# Designing a nanobody against ribosomal protein bS6

The target was small ribosomal subunit protein bS6 from a Chloroflexota bacterium.

Target sequence: MRDYELVLLVSPQVADEDVPGVMAKVTEYVADRGGEVGKVNPWGRRRLAYHIDDFEEATYVQANFKLDPEHTKQLVANLEISEDVIRHLLVKIDS

Starting nanobody, numbered sequentially: QVQLVESGGGLVQAGGSLRLSCAASGRTDLIDAMAWFRQAPGKEREFVAAVLDEDVTLYADSVKGRFTISRDNAKNTVFLQMNSLKPEDTAVYYCAANLGGSGTFDTDEDGYWGQGTQVTVSS

Computed backbone of the complex, before any changes:
Amino acid sequence: MRDYELVLLVSPQVADEDVPGVMAKVTEYVADRGGEVGKVNPWGRRRLAYHIDDFEEATYVQANFKLDPEHTKQLVANLEISEDVIRHLLVKIDS
Amino acid sequence: QVQLVESGGGLVQAGGSLRLSCAASGRTDLIDAMAWFRQAPGKEREFVAAVLDEDVTLYADSVKGRFTISRDNAKNTVFLQMNSLKPEDTAVYYCAANLGGSGTFDTDEDGYWGQGTQVTVSS
């Protein structure tokens, strides 16, 4: 198990009420793999300094979790195919 | 392939400041995210700060409020402004880059790393 921090940039086309569901897919994946979900912090809708895929803003959600490193590649693959997530930043905090 | 070169390390007294730079060269068009890690003697390499594009940043709790990561995409350079330095910040600081459109930094996975720059904070 290692500690991770994840920031999601959720498409502005996702309604604010649906944004928690986008992060919930991640936290459910983590729990299903025997991990531990920590804090989930909505950071709200923010303007982007640079446009991503022609979007001028995104909704930011941050989460901490513990996960076995063997499961991170599939998590990242899931994020990369999601139409709701325009960018992510996943960092291993703890070695 | 990408090459990363760190600079700006040195000896500084506690409470002082340093600014680290990391210049990327090669296939810099593929860089998605850049980060700083550090390694003290006898310890594992630990995360310090990361930036995705220019506005999405993450910091280790031990450096929040003291360190600022920034990125100049035009020059493919990432910076680490380190203020209020403490002796426990003494380490070799490594620049890292991730390619391929994902902002993932995991010390257990392959990535691009610089040679490191020594930061020593004396009391």

All structures and binding effects were predicted by computer rather than measured.

## 1. Thr57Ile, Ser102Gln, Thr107Asp

In the binder's CDR2, Thr57 grazed target Trp43. In CDR3, Ser102 brushed target Val76, Glu80 and His88, and Thr107 hydrogen-bonded to target Lys92. Against the parent sequence, the variant was predicted to be about equivalent and was not kept. Ile57 made no lasting contact, Gln102 reached Glu80 and His88, and Asp107 formed a salt bridge with Lys92, without evident net benefit.

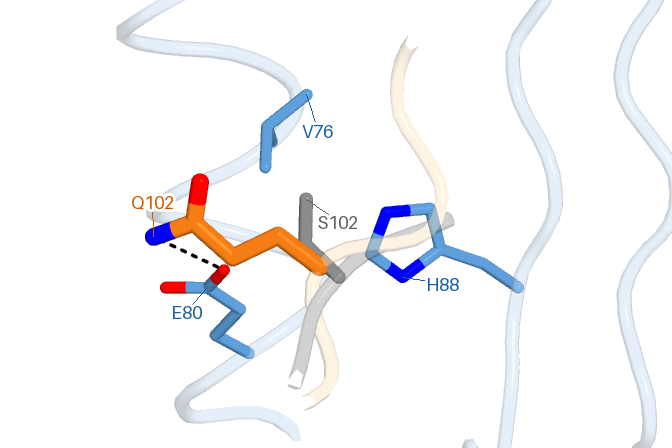
Ser102Gln is shown with the old side chain gray, the new one orange and target Val76, Glu80 and His88 blue. Only one of the repeated predictions is pictured each time, with dashes for its possible hydrogen bonds; the discussion ignores those that don't recur across predictions.

## 2. Leu52Asp, Thr104Leu, Asp106Trp

CDR2's Leu52 lay against target Arg87 and Leu89. In CDR3, Thr104 hydrogen-bonded to target His88 and touched Leu90, while Asp106 paired with target Lys92. The variant was predicted to lose much of its affinity and was dropped. No reliable pose emerged. Putting charge into a greasy contact and removing two polar partners could each have contributed.

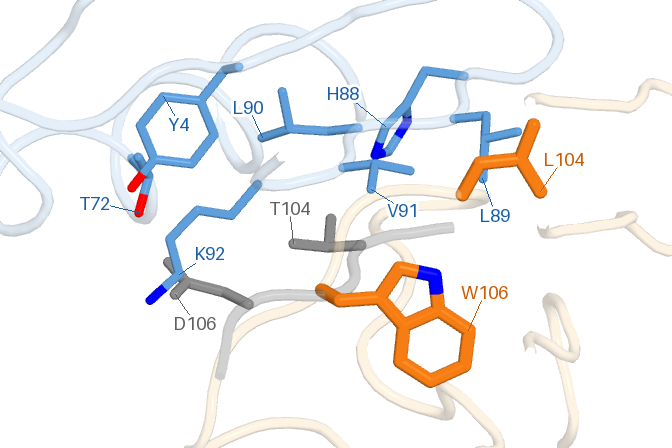
Asp106Trp and Thr104Leu are overlaid on the parent pose near target Tyr4, His88, Leu90 and Lys92.

## 3. Val56Ile, Phe105His, Asp106Glu

CDR2's Val56 touched target Tyr60. CDR3's Phe105 rested on target Leu89 and made backbone hydrogen bonds with Leu90 and Lys92, the partner of binder Asp106. With these mutations, predicted binding weakened, and the parent sequence stayed. Ile56 added target Trp43 and Arg46, and Glu106 turned to target Tyr4 and Thr72. His105 only grazed the strand, suggesting that a smaller, polar ring anchored it poorly.

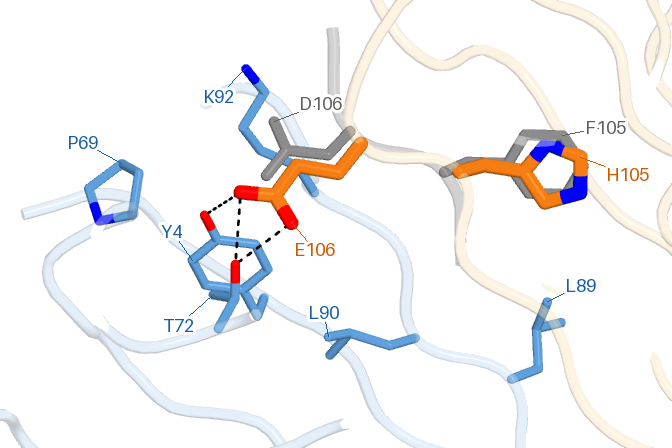
Phe105His and Asp106Glu are shown with target Tyr4, Thr72, Leu89, Leu90 and Lys92.

## 4. Val56Ala

Val56 sat against target Tyr60. The alanine form was predicted to perform better and became the parent sequence. Ala56 kept that contact, while binder Asp55 gained target Arg46 and binder Asp106 gained target Tyr4. Binder Asp53 lost its salt bridge with target Arg87. The smaller side chain may have let the loop settle differently.

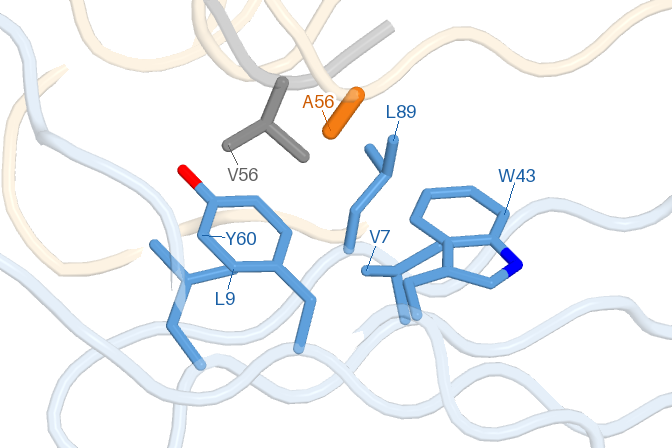
Val56Ala is shown with target Val7, Leu9, Trp43, Tyr60 and Leu89.

## 5. Leu52Ile, Asp55Glu, Glu109Asp

Leu52 now touched target Leu9, Arg87 and Leu89, Asp55 touched target Arg46, and CDR3's Glu109 had no stable partner. Under these mutations, predicted affinity hardly moved, and none was kept. Ile52 retained Leu9 and Leu89, Glu55 only brushed Arg46, and Asp109 stayed free. Preserving hydrophobic character at 52 probably made that exchange tolerable.

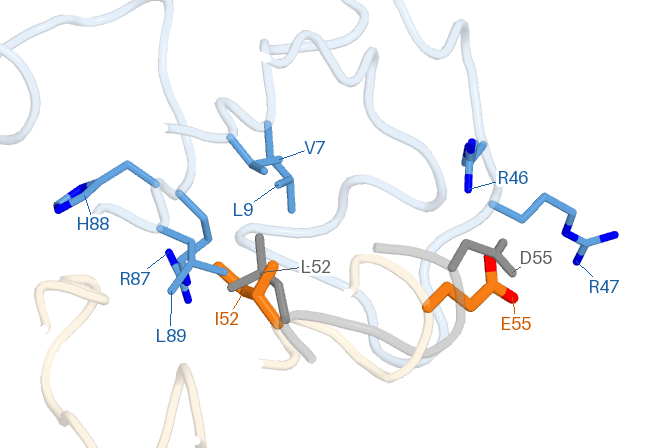
Leu52Ile and Asp55Glu are shown with target Leu9, Arg46, Arg87 and Leu89.

## 6. Leu52Tyr, Gly103Ser, Thr104Ala

Leu52 contacted target Leu9, Arg87 and Leu89. CDR3's Gly103 paired its backbone with target Leu90, and Thr104 hydrogen-bonded to target His88. In the model, the mutations appeared to compromise binding severely and were discarded. The pose was uncertain, leaving crowding at 52 or 103 and the missing hydroxyl at 104 as possible causes.

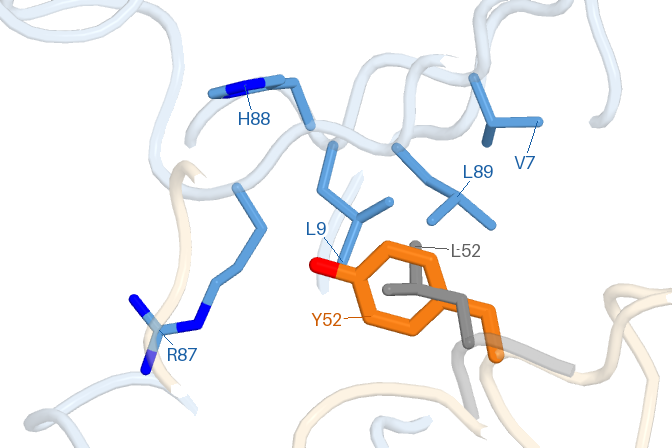
Leu52Tyr is shown with target Val7, Leu9, Arg87, His88 and Leu89.

## 7. Glu54Pro

CDR2's Glu54 touched target Ala49. Compared with the parent sequence, predicted binding was roughly equivalent, so the glutamate stayed. Pro54 nestled against target Leu9, Leu48 and Ile52. This nonpolar patch seemed to accept the ring, although the extra contacts brought no clear gain.

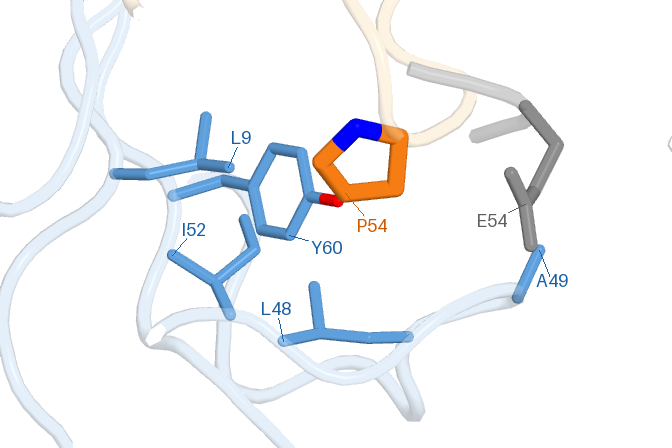
Glu54Pro is shown near target Leu9, Leu48, Ala49 and Ile52, with the parent overlaid on the new pose.

## 8. Asp53Tyr, Ala56Trp

In CDR2, Asp53 skimmed target Leu48, Ala49 and Tyr60, and Ala56 touched Tyr60. This variant was expected to lose affinity and was set aside. Tyr53 spread across target Val7, Leu9, Tyr60, Arg87 and Leu89, while Trp56 met target Trp43 and Tyr60. The binder shifted, and its Leu52 lost Leu9 and Arg87, so the large rings probably displaced useful packing.

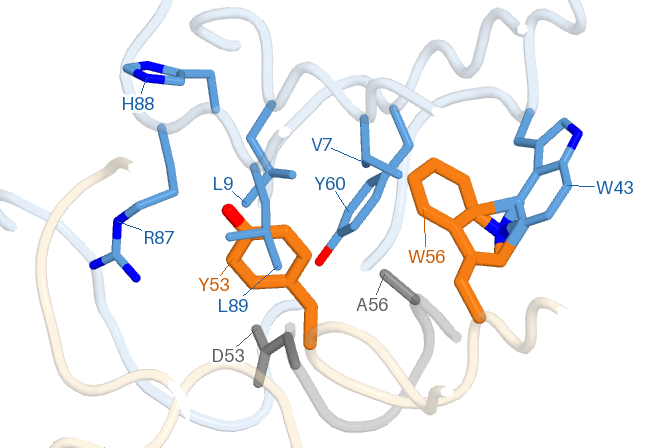
Asp53Tyr and Ala56Trp are shown with target Val7, Leu9, Trp43, Tyr60, Arg87 and Leu89.

## 9. Asp29Glu, Ala33Lys, Gly103Arg

In CDR1, Asp29 had no stable partner and Ala33 grazed target Arg87 and Leu89. Gly103 made its backbone bond with target Leu90. With these mutations, predicted binding weakened sharply, and the parent sequence stood. No dependable pose was found. Two long, positive side chains near Arg87 may have caused crowding and repulsion.

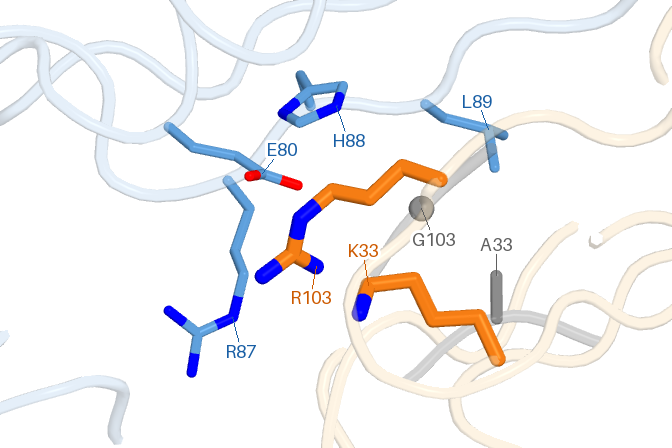
Gly103Arg and Ala33Lys are shown with target Glu80, Arg87, His88 and Leu89.

## 10. Ala50Tyr, Glu54Val

In CDR2, Ala50 touched target Leu89 and Glu54 touched target Ala49. This form was predicted to perform worse than the parent sequence and was not kept. Tyr50 covered target Val7, Leu89 and Val91, while Val54 scarcely reached Ala49. Binder Leu52 again lost target Leu9 and Arg87, perhaps pushed aside by the ring.

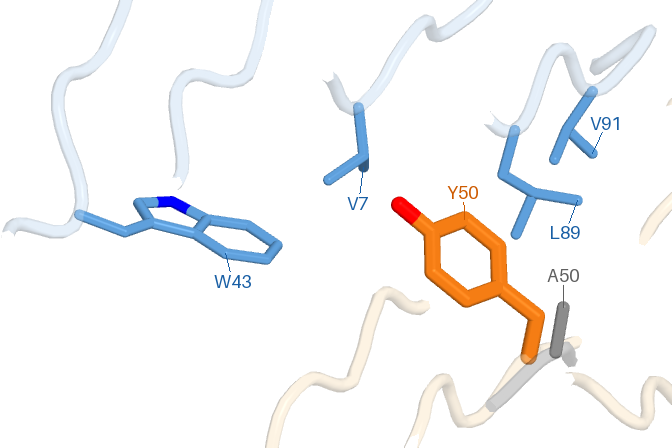
Ala50Tyr is shown with target Val7, Trp43, Leu89 and Val91.

## 11. Ala56Pro, Asp106Val

Ala56 touched target Tyr60, and Asp106 now hydrogen-bonded to target Tyr4 and Thr72. Under this pair, predicted affinity moved upward, giving a new parent sequence. Pro56 packed against target Val7, Leu9 and Tyr60, and Val106 against target Tyr4, Leu90 and Val91. Binder Glu44, Asp53 and Asp55 gained salt bridges with target Arg2, Arg87 and Arg46, respectively. Compact nonpolar residues plausibly suited both patches, though neither mutation was tested alone.

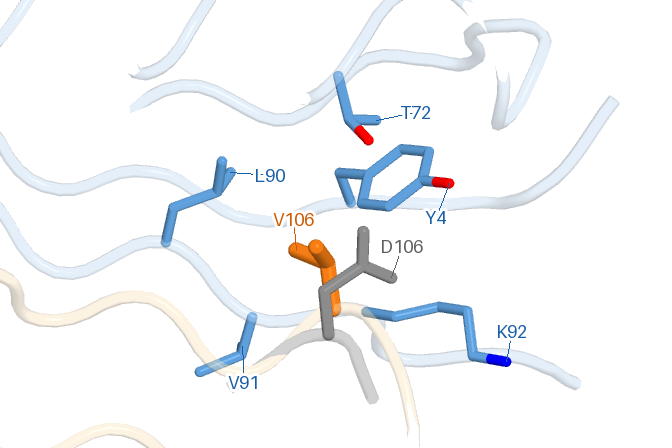
Asp106Val is shown with target Tyr4, Thr72, Leu90, Val91 and Lys92.

## 12. Leu52Glu, Pro56Ala, Ser102Tyr

Leu52 touched target Leu9 and Arg87, Pro56 touched target Val7, Leu9 and Tyr60, and Ser102 brushed target Glu80 and His88. The mutations appeared to compromise modelled binding heavily and were dropped. No trustworthy pose remained. Since Ala56 had served in an earlier parent, the charge at 52 or the bulk at 102 was the likelier cause.

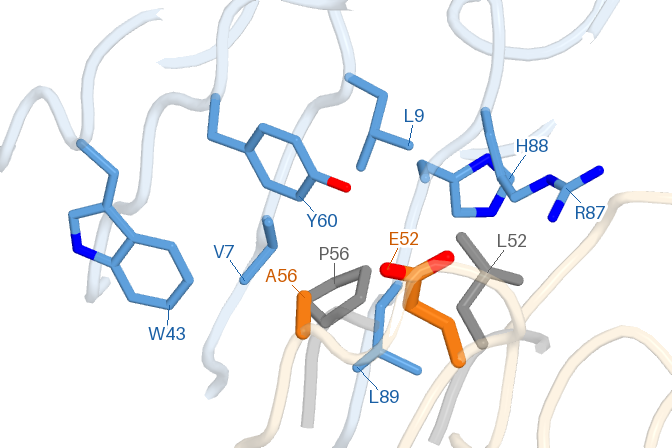
Pro56Ala and Leu52Glu are shown with target Val7, Leu9, Tyr60, Arg87 and Leu89.

## 13. Leu52Met, Thr107Ser, Gly111Asn

Leu52 lay on target Leu9 and Arg87, while CDR3's Thr107 and Gly111 had no stable partners in this parent. Predicted binding was stronger, and all three mutations were carried forward. Met52 lay along target Arg87, His88 and Leu89. Binder Gly101 and Ser102 gained hydrogen bonds to target Arg87 and His88, respectively. The flexible methionine may have fitted this strand better, although indirect effects of Ser107 and Asn111, both still without partners, could not be excluded.

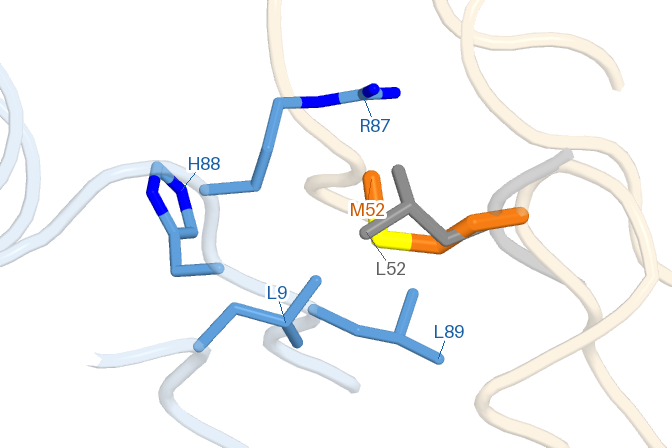
Leu52Met is shown with target Leu9, Arg87, His88 and Leu89.

## 14. Ser102Lys, Gly103Glu, Phe105Leu

Ser102 hydrogen-bonded to target His88. Gly103 paired its backbone with target His88 and Leu90, and Phe105 did so with Leu90 and Lys92 while covering Leu89 and Val91. The variant was predicted to lose a great deal of affinity and was discarded. The binder shifted, Lys102 lost contact, and Leu105 only skimmed Leu90. Glu103 formed a salt bridge with target Arg87, which apparently could not replace the backbone pairing.

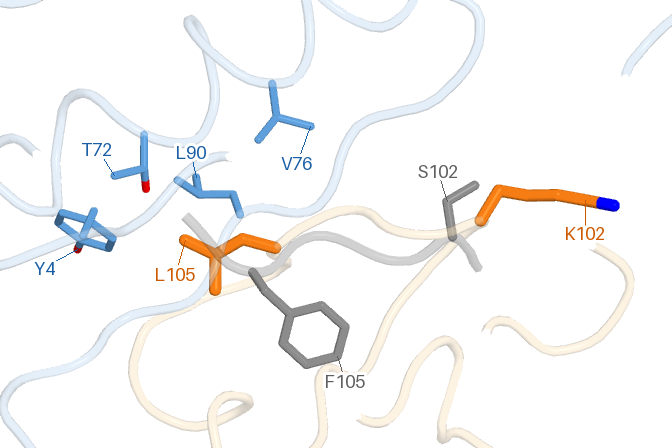
Phe105Leu and Ser102Lys are shown near target Tyr4, Thr72, Val76 and Leu90, with the parent overlaid on the new pose.

## 15. Met52Ser, Pro56Val, Ser107Thr

Met52 lay along target Arg87, His88 and Leu89, Pro56 touched target Val7, Leu9, Tyr60 and Leu89, and Ser107 was free. With these mutations, computed binding weakened greatly, so none was kept. Val56 still packed well, exchanging Leu9 for target Trp43, and Thr107 remained free. Ser52 made no lasting contact, making the lost methionine packing the likeliest explanation.

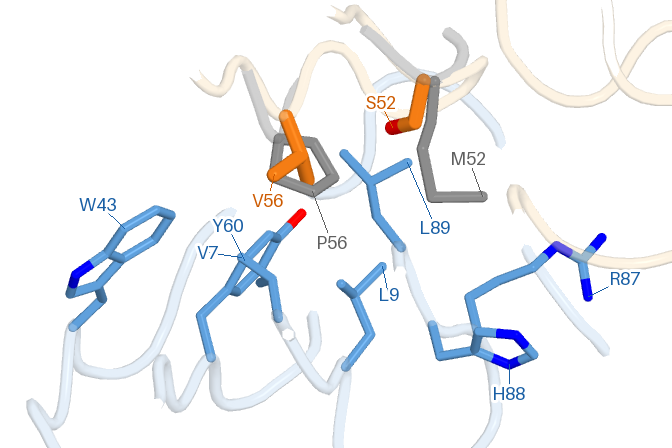
Pro56Val and Met52Ser are shown with target Val7, Trp43, Tyr60, Arg87 and Leu89.

## 16. Asp55Trp, Gly103Val, Thr104Phe

Asp55 hydrogen-bonded to target Tyr60, Gly103 paired with the backbone of target His88 and Leu90, and Thr104 hydrogen-bonded to His88. This form was predicted to perform far worse than the parent sequence and was dropped. No reliable pose emerged. Added bulk may have obstructed the backbone pairing, and two hydrogen-bonding side chains were also gone.

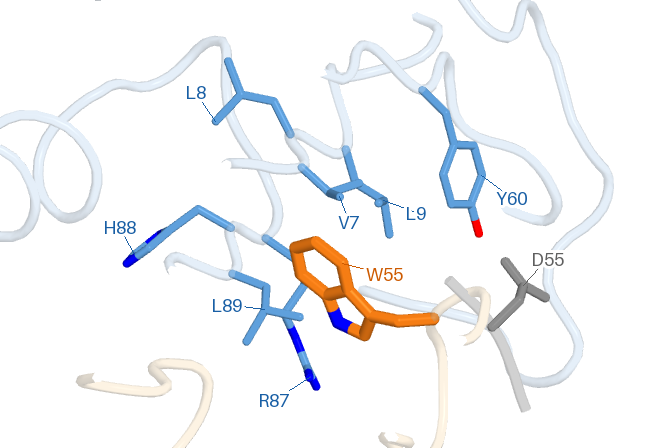
Asp55Trp is shown with target Val7, Leu9, Tyr60, Arg87 and Leu89.

## 17. Glu54Pro, Pro56Val, Asn98Ser

Glu54 touched target Ala49, Pro56 touched target Val7, Leu9, Tyr60 and Leu89, and CDR3's Asn98 had no stable partner. Under these mutations, predicted affinity moved upward, and all were kept. Pro54 packed against target Leu48, Ala49, Tyr50 and Ile52, Val56 retained Val7 and Tyr60, and Ser98 stayed free. Moving the proline may have shaped CDR2 to the target's loop. Glu54Pro alone had been neutral earlier, so any benefit from it probably depended on context.

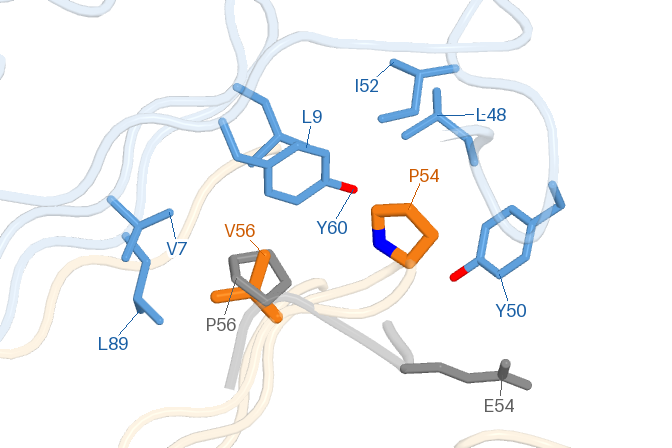
Pro56Val and Glu54Pro are shown with target Val7, Leu48, Tyr50, Ile52 and Tyr60.

## What the predictions favor

Variant 17 was the best design, with a confidently modelled interface and far better predicted binding than the start. It carried Leu52Met, Glu54Pro, Asn98Ser, Asp106Val, Thr107Ser and Gly111Asn.

Final sequence: QVQLVESGGGLVQAGGSLRLSCAASGRTDLIDAMAWFRQAPGKEREFVAAVMDPDVTLYADSVKGRFTISRDNAKNTVFLQMNSLKPEDTAVYYCAASLGGSGTFVSDEDNYWGQGTQVTVSS

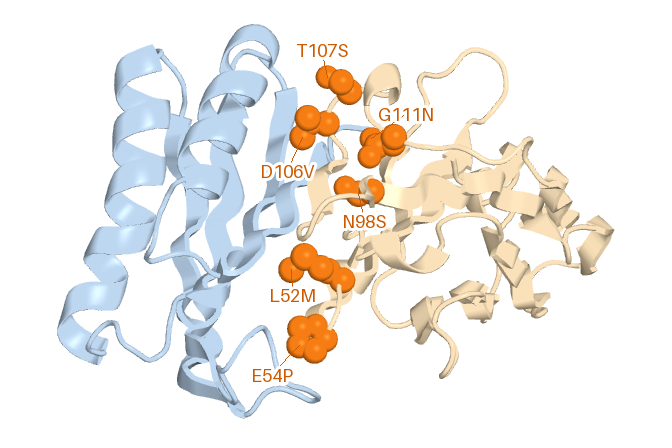
The final complex is shown with the target pale blue, the binder pale orange and the changed side chains as orange spheres.

The predictions favored a CDR3 that paired its backbone with the target strand from Arg87 to Lys92. On the binder, that meant glycine at 103, small hydroxyl residues at 102 and 104 facing target His88, phenylalanine at 105 over target Leu89 and Val91, and valine at 106 against target Tyr4 and Leu90.

In CDR2, they favored methionine or a similar aliphatic residue at 52, proline at 54 against the target's Leu48 to Ile52 loop, and a compact nonpolar residue at 56 beside target Tyr60. Left unchanged throughout, binder Phe47 and Leu58 supplied further packing, and binder Asp32 and Glu44 formed salt bridges with target Arg87 and Arg2 in the final model.

Most mutations came in groups, so the warnings remained inferences. The predictions argued against any side chain at binder position 103, replacing Phe105 or Thr104, charged or small polar residues at 52, and large aromatic rings crowded into CDR2.